# Mutations in a minibinder against a bacterial YdhG-like domain-containing protein

The target is a bacterial YdhG-like domain-containing protein.

Target sequence: MANLEQVYQALRPLLAQHAAVLVVTHDEPEQLYLDTAFLQQNKKPLFFGAVQLKKNYVSYHLMPIYLAPELLDGISAALRARMQGKSCFNFKTVEPELFAELASLTAAGLAYYQQQGYLG

Starting binder sequence: EPFSDEELEIIAKAIYDARRRLSGNDTESAHRGAKLFLIDYLDEHLNASPKTRLRAFNRAQDILDDFYDSLR

The two are predicted to dock like this:
Amino acid sequence: MANLEQVYQALRPLLAQHAAVLVVTHDEPEQLYLDTAFLQQNKKPLFFGAVQLKKNYVSYHLMPIYLAPELLDGISAALRARMQGKSCFNFKTVEPELFAELASLTAAGLAYYQQQGYLG
Amino acid sequence: EPFSDEELEIIAKAIYDARRRLSGNDTESAHRGAKLFLIDYLDEHLNASPKTRLRAFNRAQDILDDFYDSLR
């Protein structure tokens, strides 16, 4: 049986490595949730990404690709196959090559937010 | 720019389903999970520009946050 905790712990650093330029709004054993310091018109910070341990998989959400789907243009077919919807990736096992690719996508998402002035 | 009637119905359904996820579960983890559901639902059903999608998420998020605060 795959250890989803191991999957979560392997995915969490992909977001957490950027925490110094983001805002950690929720950090529990089963969930990391990151906003930016940019306040929208409704005075709420803009969401960046989250990783969530679920019953049967780990979900990885990345808001930049929701806003700018073109960030996905170069991703592998294998990584795209893990997508649920347009901004979430689901994993049941540790996939080092896919996680490395996802780390690059996450950095590109952060760069997109910086370019748009969304970091605060 | 106002939402179309079709867009408003999609947003309302997203909010309705997200609120059901918080029914009986007022934890911060459930609250954040319901916000992620809003993103997923709107991503799947709302055929709109990125700017309009962000506006829809923010509207749905505000309503969900007010609901969550009422549970606490």
């Amino acid at each position: 049986m795959a250890n989803l905790e191991q999957v979560y712990q392997a995915l969490r650093p992909l977001l957490a490595q950027h925490a110094a330029v983001l805002v950690v709004t929720h950090d529990e054993p089963e969930q990391l949730y990151l906003d930016t310091a940019f306040l929208q018109q409704n005075k709420k910070p803009l969401f960046f990404g989250a990783v969530q341990l679920k019953k049967n998989y780990v979900s990885y959400h990345l808001m930049p690709i929701y806003l700018a789907p073109e960030l996905l243009d170069g991703i592998s077919a294998a990584l795209r196959a893990r997508m649920q919807g347009k901004s979430c990736f689901n994993f049941k096992t540790v996939e080092p090559e896919l996680f490395a690719e996802l780390a690059s996508l996450t950095a590109a998402g952060l760069a997109y937010y910086q370019q748009q002035g969304y970091l605060g | 720019e106002p939402f179309s009637d079709e867009e408003l119905e999609i947003i309302a359904k997203a909010i309705y389903d997200a609120r059901r996820r918080l029914s009986g579960n007022d934890t911060e983890s459930a609250h954040r999970g319901a916000k992620l559901f809003l993103i997923d639902y709107l991503d799947e059903h709302l055929n709109a520009s990125p700017k309009t999608r962000l506006r829809a998420f923010n509207r749905a998020q505000d309503i969900l946050d007010d609901f969550y605060d009422s549970l606490r």

All structures and binding effects described here are computed predictions rather than experimental measurements.

## Step 1: R55E

With R55E, the binder is predicted to underperform the starting design. R55, on binder helix 3, has no steady contact with the target, and the variant cannot be placed reliably. The contacts do not explain the cost of this charge reversal, and R55 stays.

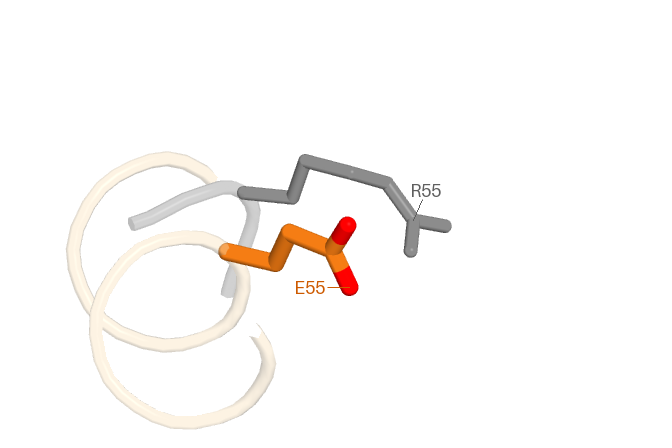
Close-up of R55E with the old side chain gray and the new one orange; target residues, blue in the close-ups, are too distant to appear here. In every panel, a dashed line is a polar contact in that particular model; some don't hold up in repeat predictions, and the text doesn't count them.

## Step 2: L54F

The L54F variant is modelled to engage the target less strongly than the starting design. L54, on binder helix 3, rests against target L46 and L67, whereas phenylalanine yields no dependable pose. A rigid aromatic ring may be too bulky for this hydrophobic patch. Leucine is retained.

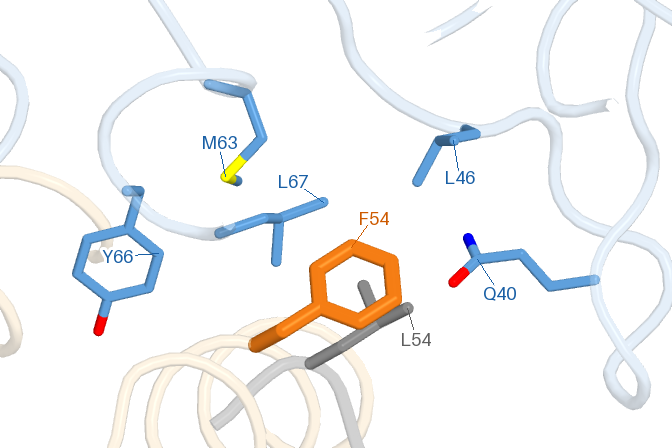
L54F with target residues Q40, L46, M63, Y66 and L67.

## Step 3: E6R

For predicted binding, E6R is detrimental relative to the starting design. E6 lies on binder helix 1 without a lasting target contact, and the variant's placement is uncertain. No interface contact accounts for the result, and the mutation is dropped.

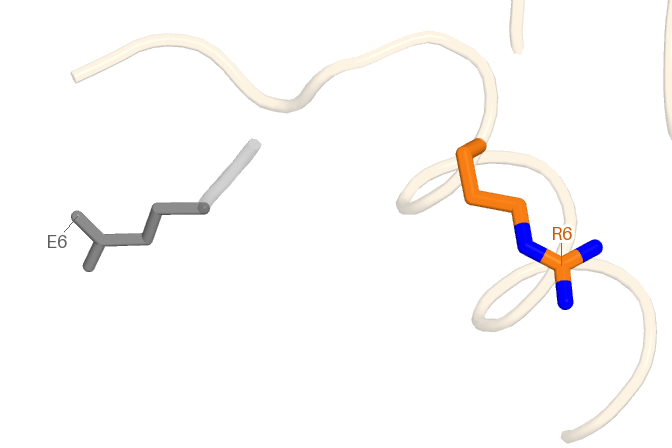
E6R laid onto the earlier design's pose, with no target residue near enough to draw.

## Step 4: L36V/R53V

L36V/R53V is a predicted loss for binding against the starting design. L36, on binder helix 2, packs against target Y33, F47, A50, Q52 and H61. R53, on binder helix 3, leans on target Y66 and hydrogen-bonds to its backbone. The variant has no reliable pose and is set aside. Valine is shorter than either residue and less suited to helices, but the two effects cannot be separated.

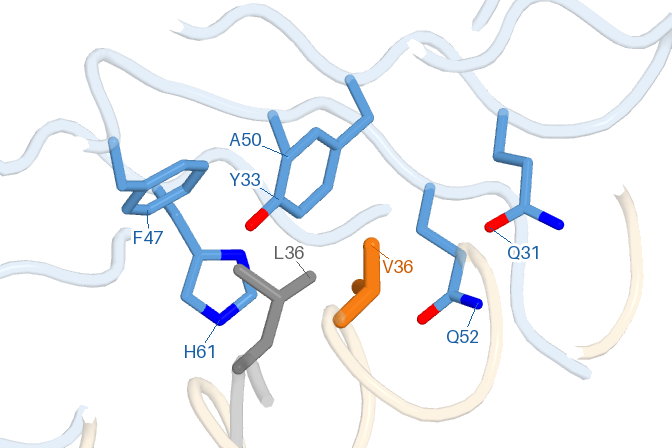
L36V with target residues Q31, Y33, F47, A50, Q52 and H61.

## Step 5: D62S

With D62S, the binder is predicted to perform like the starting design. D62, on binder helix 3, packs and hydrogen-bonds with target N42 and forms a salt bridge with target K44. Serine only packs against K44, while contacts along binder helix 2 rearrange. The salt bridge appears dispensable, though the mutation is not adopted.

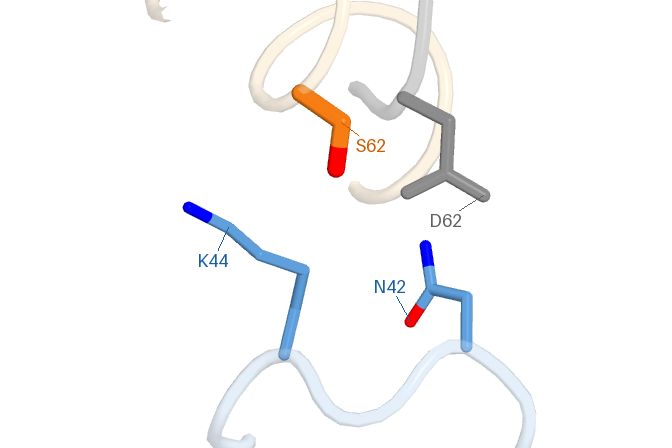
D62S beside target N42 and K44.

## Step 6: L42Q

The L42Q variant is expected to engage the target less strongly than the starting design. L42, on binder helix 2, only grazes target Y66, and glutamine leaves the binding mode unresolved. So light a contact explains little; a polar side chain might also disturb the binder's own packing. L42 stays.

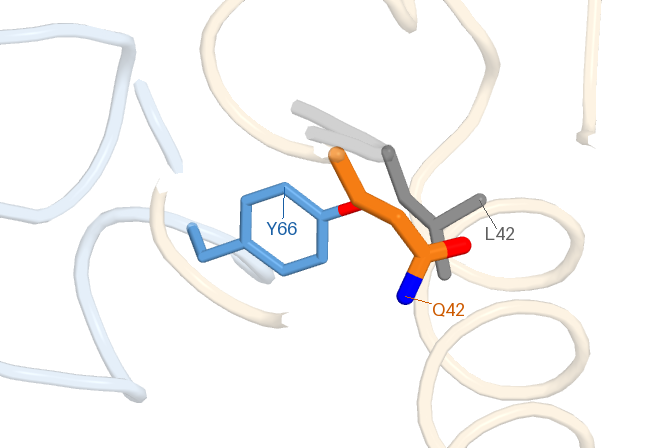
L42Q beside target Y66.

## Step 7: L36F/D62N

In terms of computed binding, L36F/D62N is strongly detrimental compared with the starting design. No trustworthy pose shows what replaces the packing of binder L36 around target Y33 and F47, or the bonds from binder D62 to target N42 and K44. The earlier tolerance of D62S points toward crowding by phenylalanine, but neither mutation is tested alone. Both are discarded.

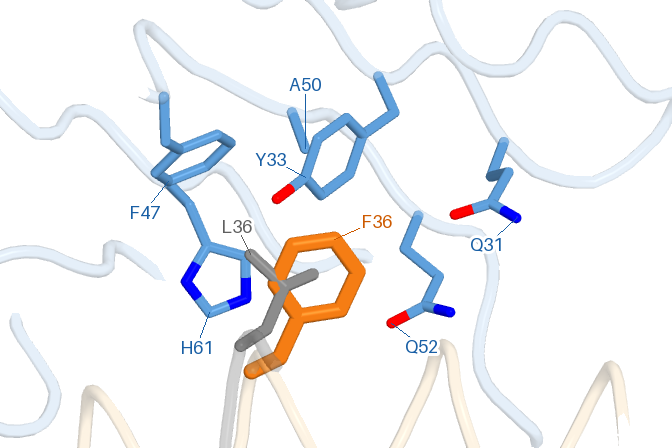
L36F with target residues Q31, Y33, F47, A50, Q52 and H61.

## Step 8: P50S

P50S is a large predicted gain for binding over the starting design, and the variant becomes the best design so far. P50, on binder helix 3, simply packs against target L67. Serine hydrogen-bonds to the L67 backbone and to target Y112, suggesting that its small hydroxyl satisfies polar groups that proline cannot.

Elsewhere, binder L42 and R53 gain contacts with target Y66, and binder R32 bonds to target H26. Hydrogen bonds from binder S29, D40 and N58 to target E30, H61 and Q40, respectively, are lost.

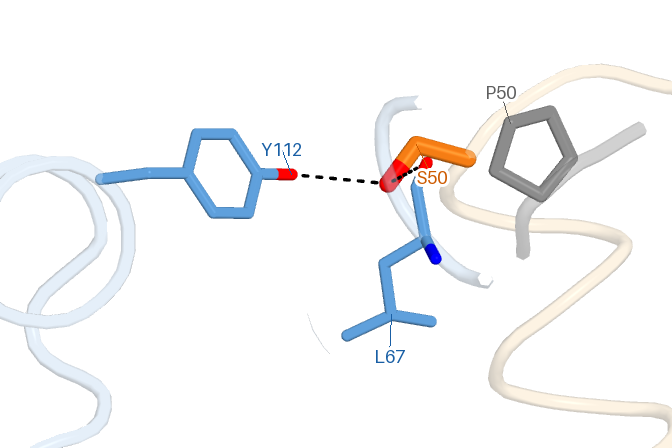
P50S with target L67 and Y112.

## Step 9: D43E/N58Y

With D43E/N58Y, the binder is predicted to fall far short of the best design so far. On binder helix 2, E43 keeps the aspartate's contacts with target Y66 and K86 and reaches G85, but loses the hydrogen bonds to S87. On helix 3, Y58 packs against target Q40 and L46, where asparagine met Q40 and N42. Binder Q61 also loses its bonds to Q40 and N42. Either larger side chain could be unsettling these target loops, and neither is kept.

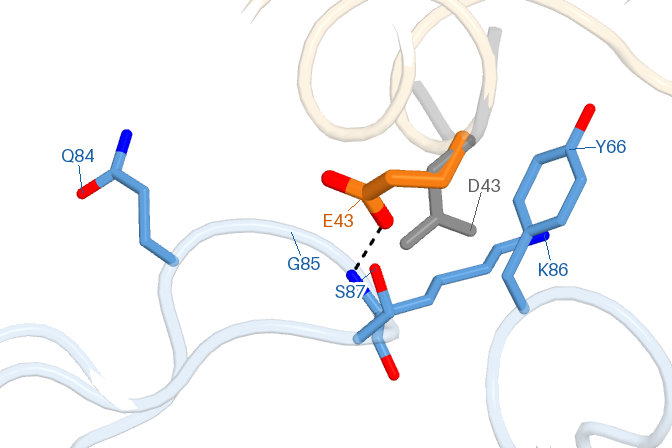
D43E with target residues Y66, Q84, G85, K86 and S87.

## Step 10: F57Y

The F57Y variant is modelled to engage the target more strongly than the best design so far, and the mutation is carried forward with P50S. F57, on binder helix 3, contacts target M63 and Y66. Tyrosine retains only M63, while binder S29 gains a hydrogen bond to target Q31. The added hydroxyl shows no bond to the target, so the local contacts do not explain the improvement.

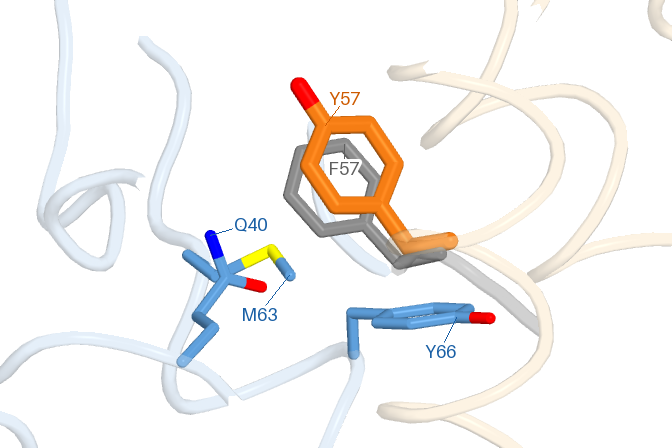
F57Y with target Q40, M63 and Y66.

## Step 11: S29L

For predicted binding, S29L is highly detrimental relative to the best design so far. S29, on binder helix 2, hydrogen-bonds to target Q31, and the leucine variant finds no convincing pose. Added bulk and lost polarity are both plausible causes. Serine is retained.

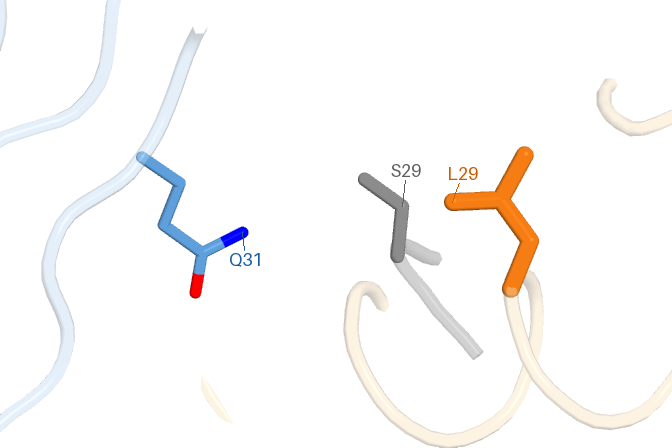
S29L beside target Q31.

## Step 12: S50W

S50W is a large computed loss for binding against the best design so far. On binder helix 3, tryptophan packs against target L67 but forfeits serine's hydrogen bonds to the L67 backbone and Y112. Binder S29 and R32 also lose bonds to target Q31 and H26. As with proline, packing alone seems a poor substitute for a small polar group, and S50 stays.

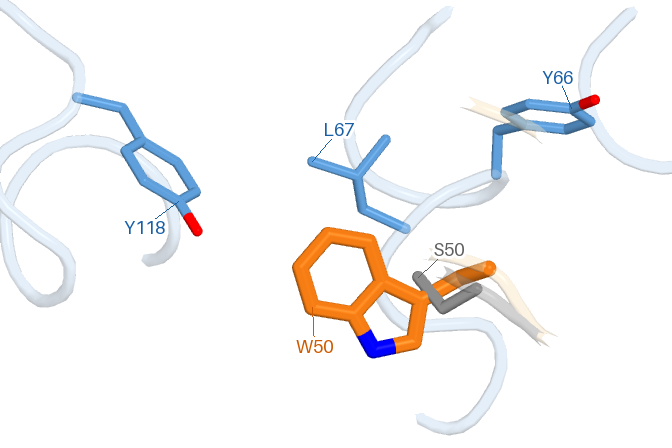
S50W, with the old binder laid onto the new pose, near target Y66, L67 and Y118.

## Step 13: L36N

With L36N, the binder is predicted to underperform the best design so far by a wide margin. On binder helix 2, leucine covers target Y33, F47, A50, Q52 and H61, whereas asparagine holds no steady contact. The pose shifts, and binder S29 and R32 lose contacts with target Q31 and H26. Because asparagine is similar in size, this partly aromatic surface probably needs a hydrophobic partner. L36 is kept.

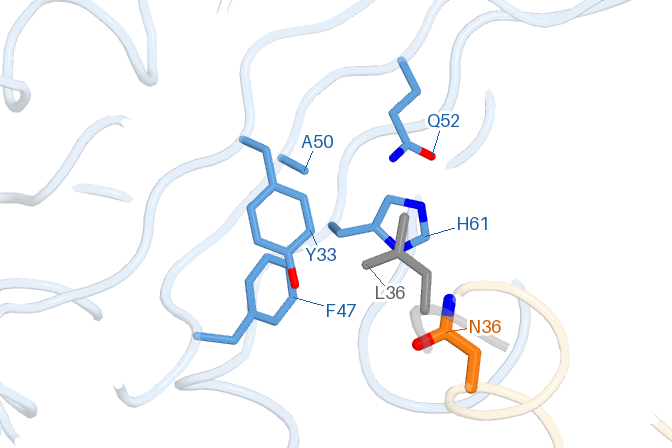
L36N with target residues Y33, F47, A50, Q52 and H61.

## Step 14: D43G/N58S

The D43G/N58S variant is expected to engage the target more strongly than the best design so far, and both mutations join P50S/F57Y. On binder helix 2, glycine gives up the aspartate's hydrogen bonds to target S87 and only brushes Y66 and K86. On helix 3, S58 adds a hydrogen bond to target Q40, keeping the asparagine's packing there and its backbone bond to N42.

Binder R53 and L54 gain packing against target L67 and Y118, respectively, while binder S29 loses its bond to target Q31 and binder L36 leaves target A50 and Q52. Smaller side chains may let helix 3 settle better, but neither mutation can be credited alone.

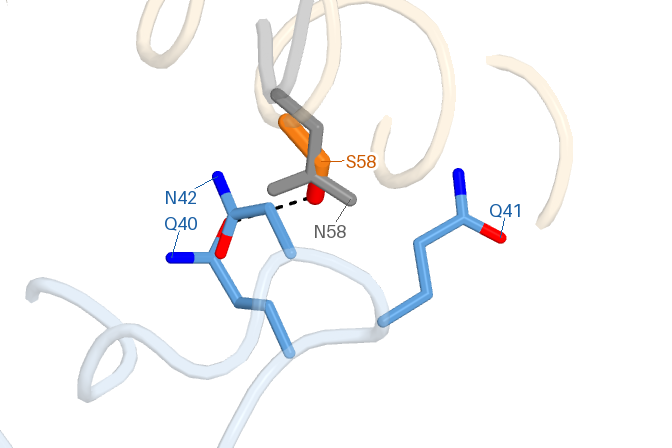
N58S with target Q40, Q41 and N42.

## Step 15: G43E

In terms of modelled binding, G43E is strongly detrimental compared with the best design so far. On binder helix 2, glutamate presses against target Y66 and K86, which glycine scarcely meets, and binder R32 loses its bond to target Q31. No salt bridge with K86 appears. Together with step 9, this suggests that a long acidic side chain fits poorly here. G43 stays.

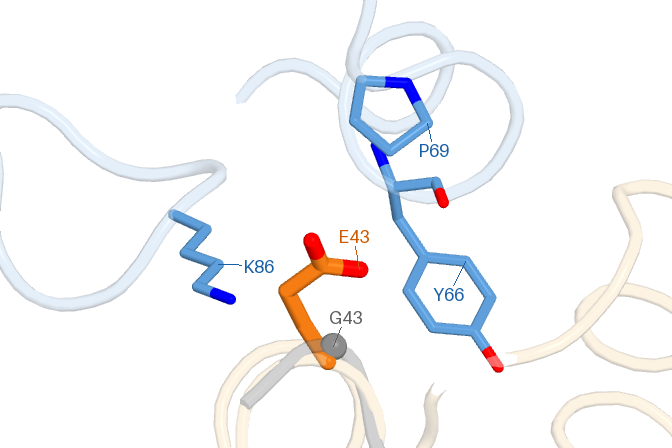
G43E with target Y66, P69 and K86.

## Step 16: I39M

I39M is predicted to be binding-neutral against the best design so far. I39, on binder helix 2, packs against target F47, M63 and Y66, and flexible methionine also reaches L62 and S87. Binder D40 gains a bond to S87, but binder S50 loses its bonds to target L67 and Y112. These changes may offset one another, and isoleucine remains.

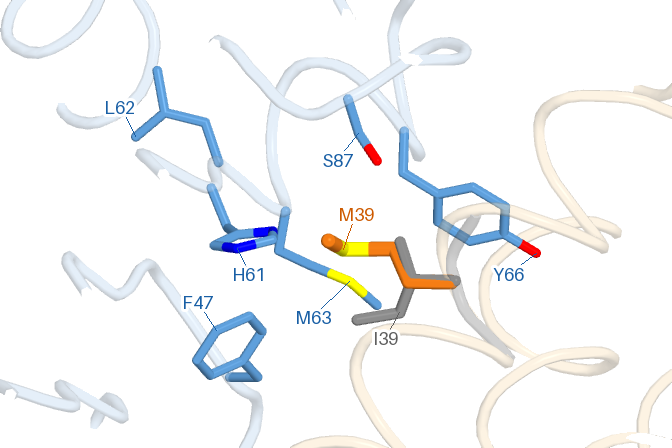
I39M with target residues F47, H61, L62, M63, Y66 and S87.

## Step 17: D62P

With D62P, the binder is computed to perform like the best design so far. On binder helix 3, proline preserves the packing against target N42 but loses the salt bridge to K44, against which binder D65 now packs. As with D62S, the charge seems unnecessary. The mutation is not carried forward.

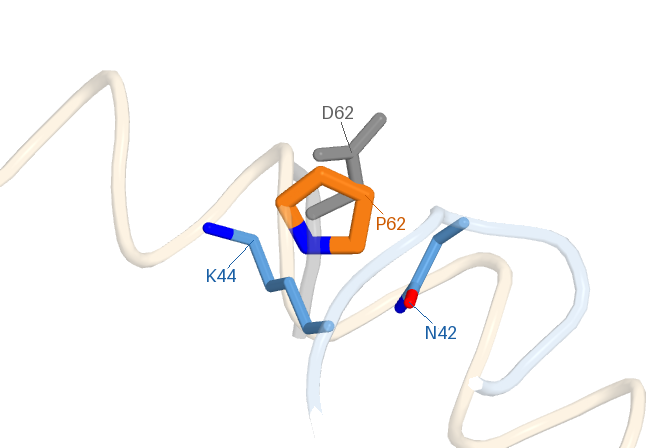
D62P beside target N42 and K44.

## Step 18: L42I

The L42I variant is predicted to engage the target far less strongly than the best design so far. Both side chains pack against target Y66 from binder helix 2, so that contact does not explain the drop. Elsewhere, binder D40 picks up target G85 and K86, and binder R19 approaches the like-charged target K54. Branching near the backbone may alter how the helix sits. Leucine stays.

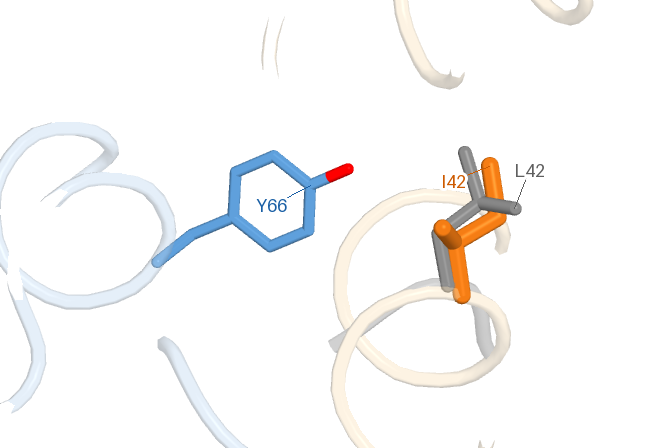
L42I beside target Y66.

## Step 19: E9A

For predicted binding, E9A is neutral relative to the best design so far. Neither glutamate nor alanine makes a steady target contact from this site on binder helix 1, consistent with a position outside the interface. The mutation is not adopted.

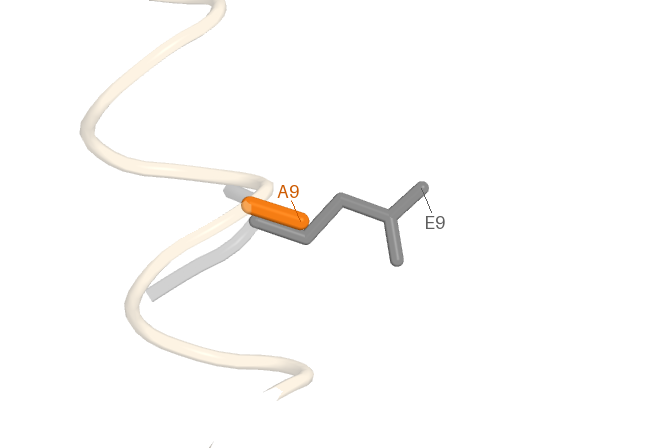
E9A, with no target residue near enough to draw.

## The resulting design

The best design overall carries D43G/P50S/F57Y/N58S. It is predicted to bind far better than the starting design, and its interface is modelled with confidence.

Final binder sequence: EPFSDEELEIIAKAIYDARRRLSGNDTESAHRGAKLFLIDYLGEHLNASSKTRLRAYSRAQDILDDFYDSLR

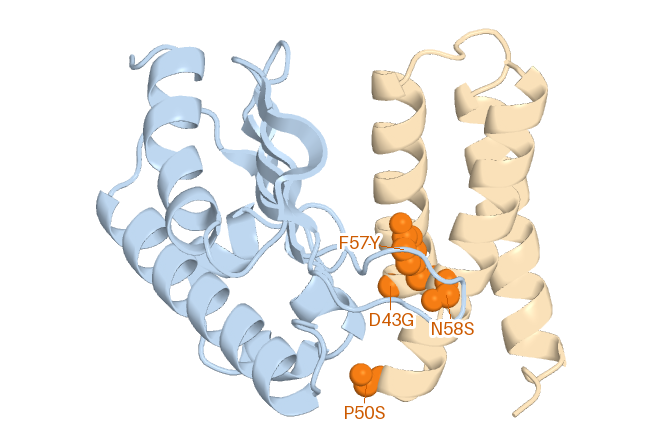
The whole final complex, with the target pale blue, the binder pale orange and the side chains that differ from the start as orange spheres.

## What the predictions favor

On binder helix 2, the predictions favor hydrophobic side chains of particular shapes. Leucine suits position 36, against target Y33, F47 and H61, and position 42, against target Y66. Position 39 accepts isoleucine or methionine against target F47, M63 and Y66. Binder R32 hydrogen-bonds to target H26 and Q31, although it is never varied.

On binder helix 3, the clearest preference is serine at 50, bonding to target Y112 and the L67 backbone. Leucine at 54 and tyrosine at 57 cover target L67 and M63, respectively, with binder R53 holding target Y66. Serine at 58, bonding to target Q40, is favored in combination with glycine at 43. Binder Q61, D62 and D65 meet the target loop from Q40 to K44, but position 62 tolerates losing its charge.

The predictions disfavor polar replacements at binder positions 36 and 42, isoleucine at 42, glutamate at 43, and the bulkier residues tried at 29, 50 and 54. Valine and phenylalanine at 36 and tyrosine at 58 are also suspect, though tested only in pairs. The charge reversals at 6 and 55 are best avoided too, even though neither position steadily contacts the target in the starting design.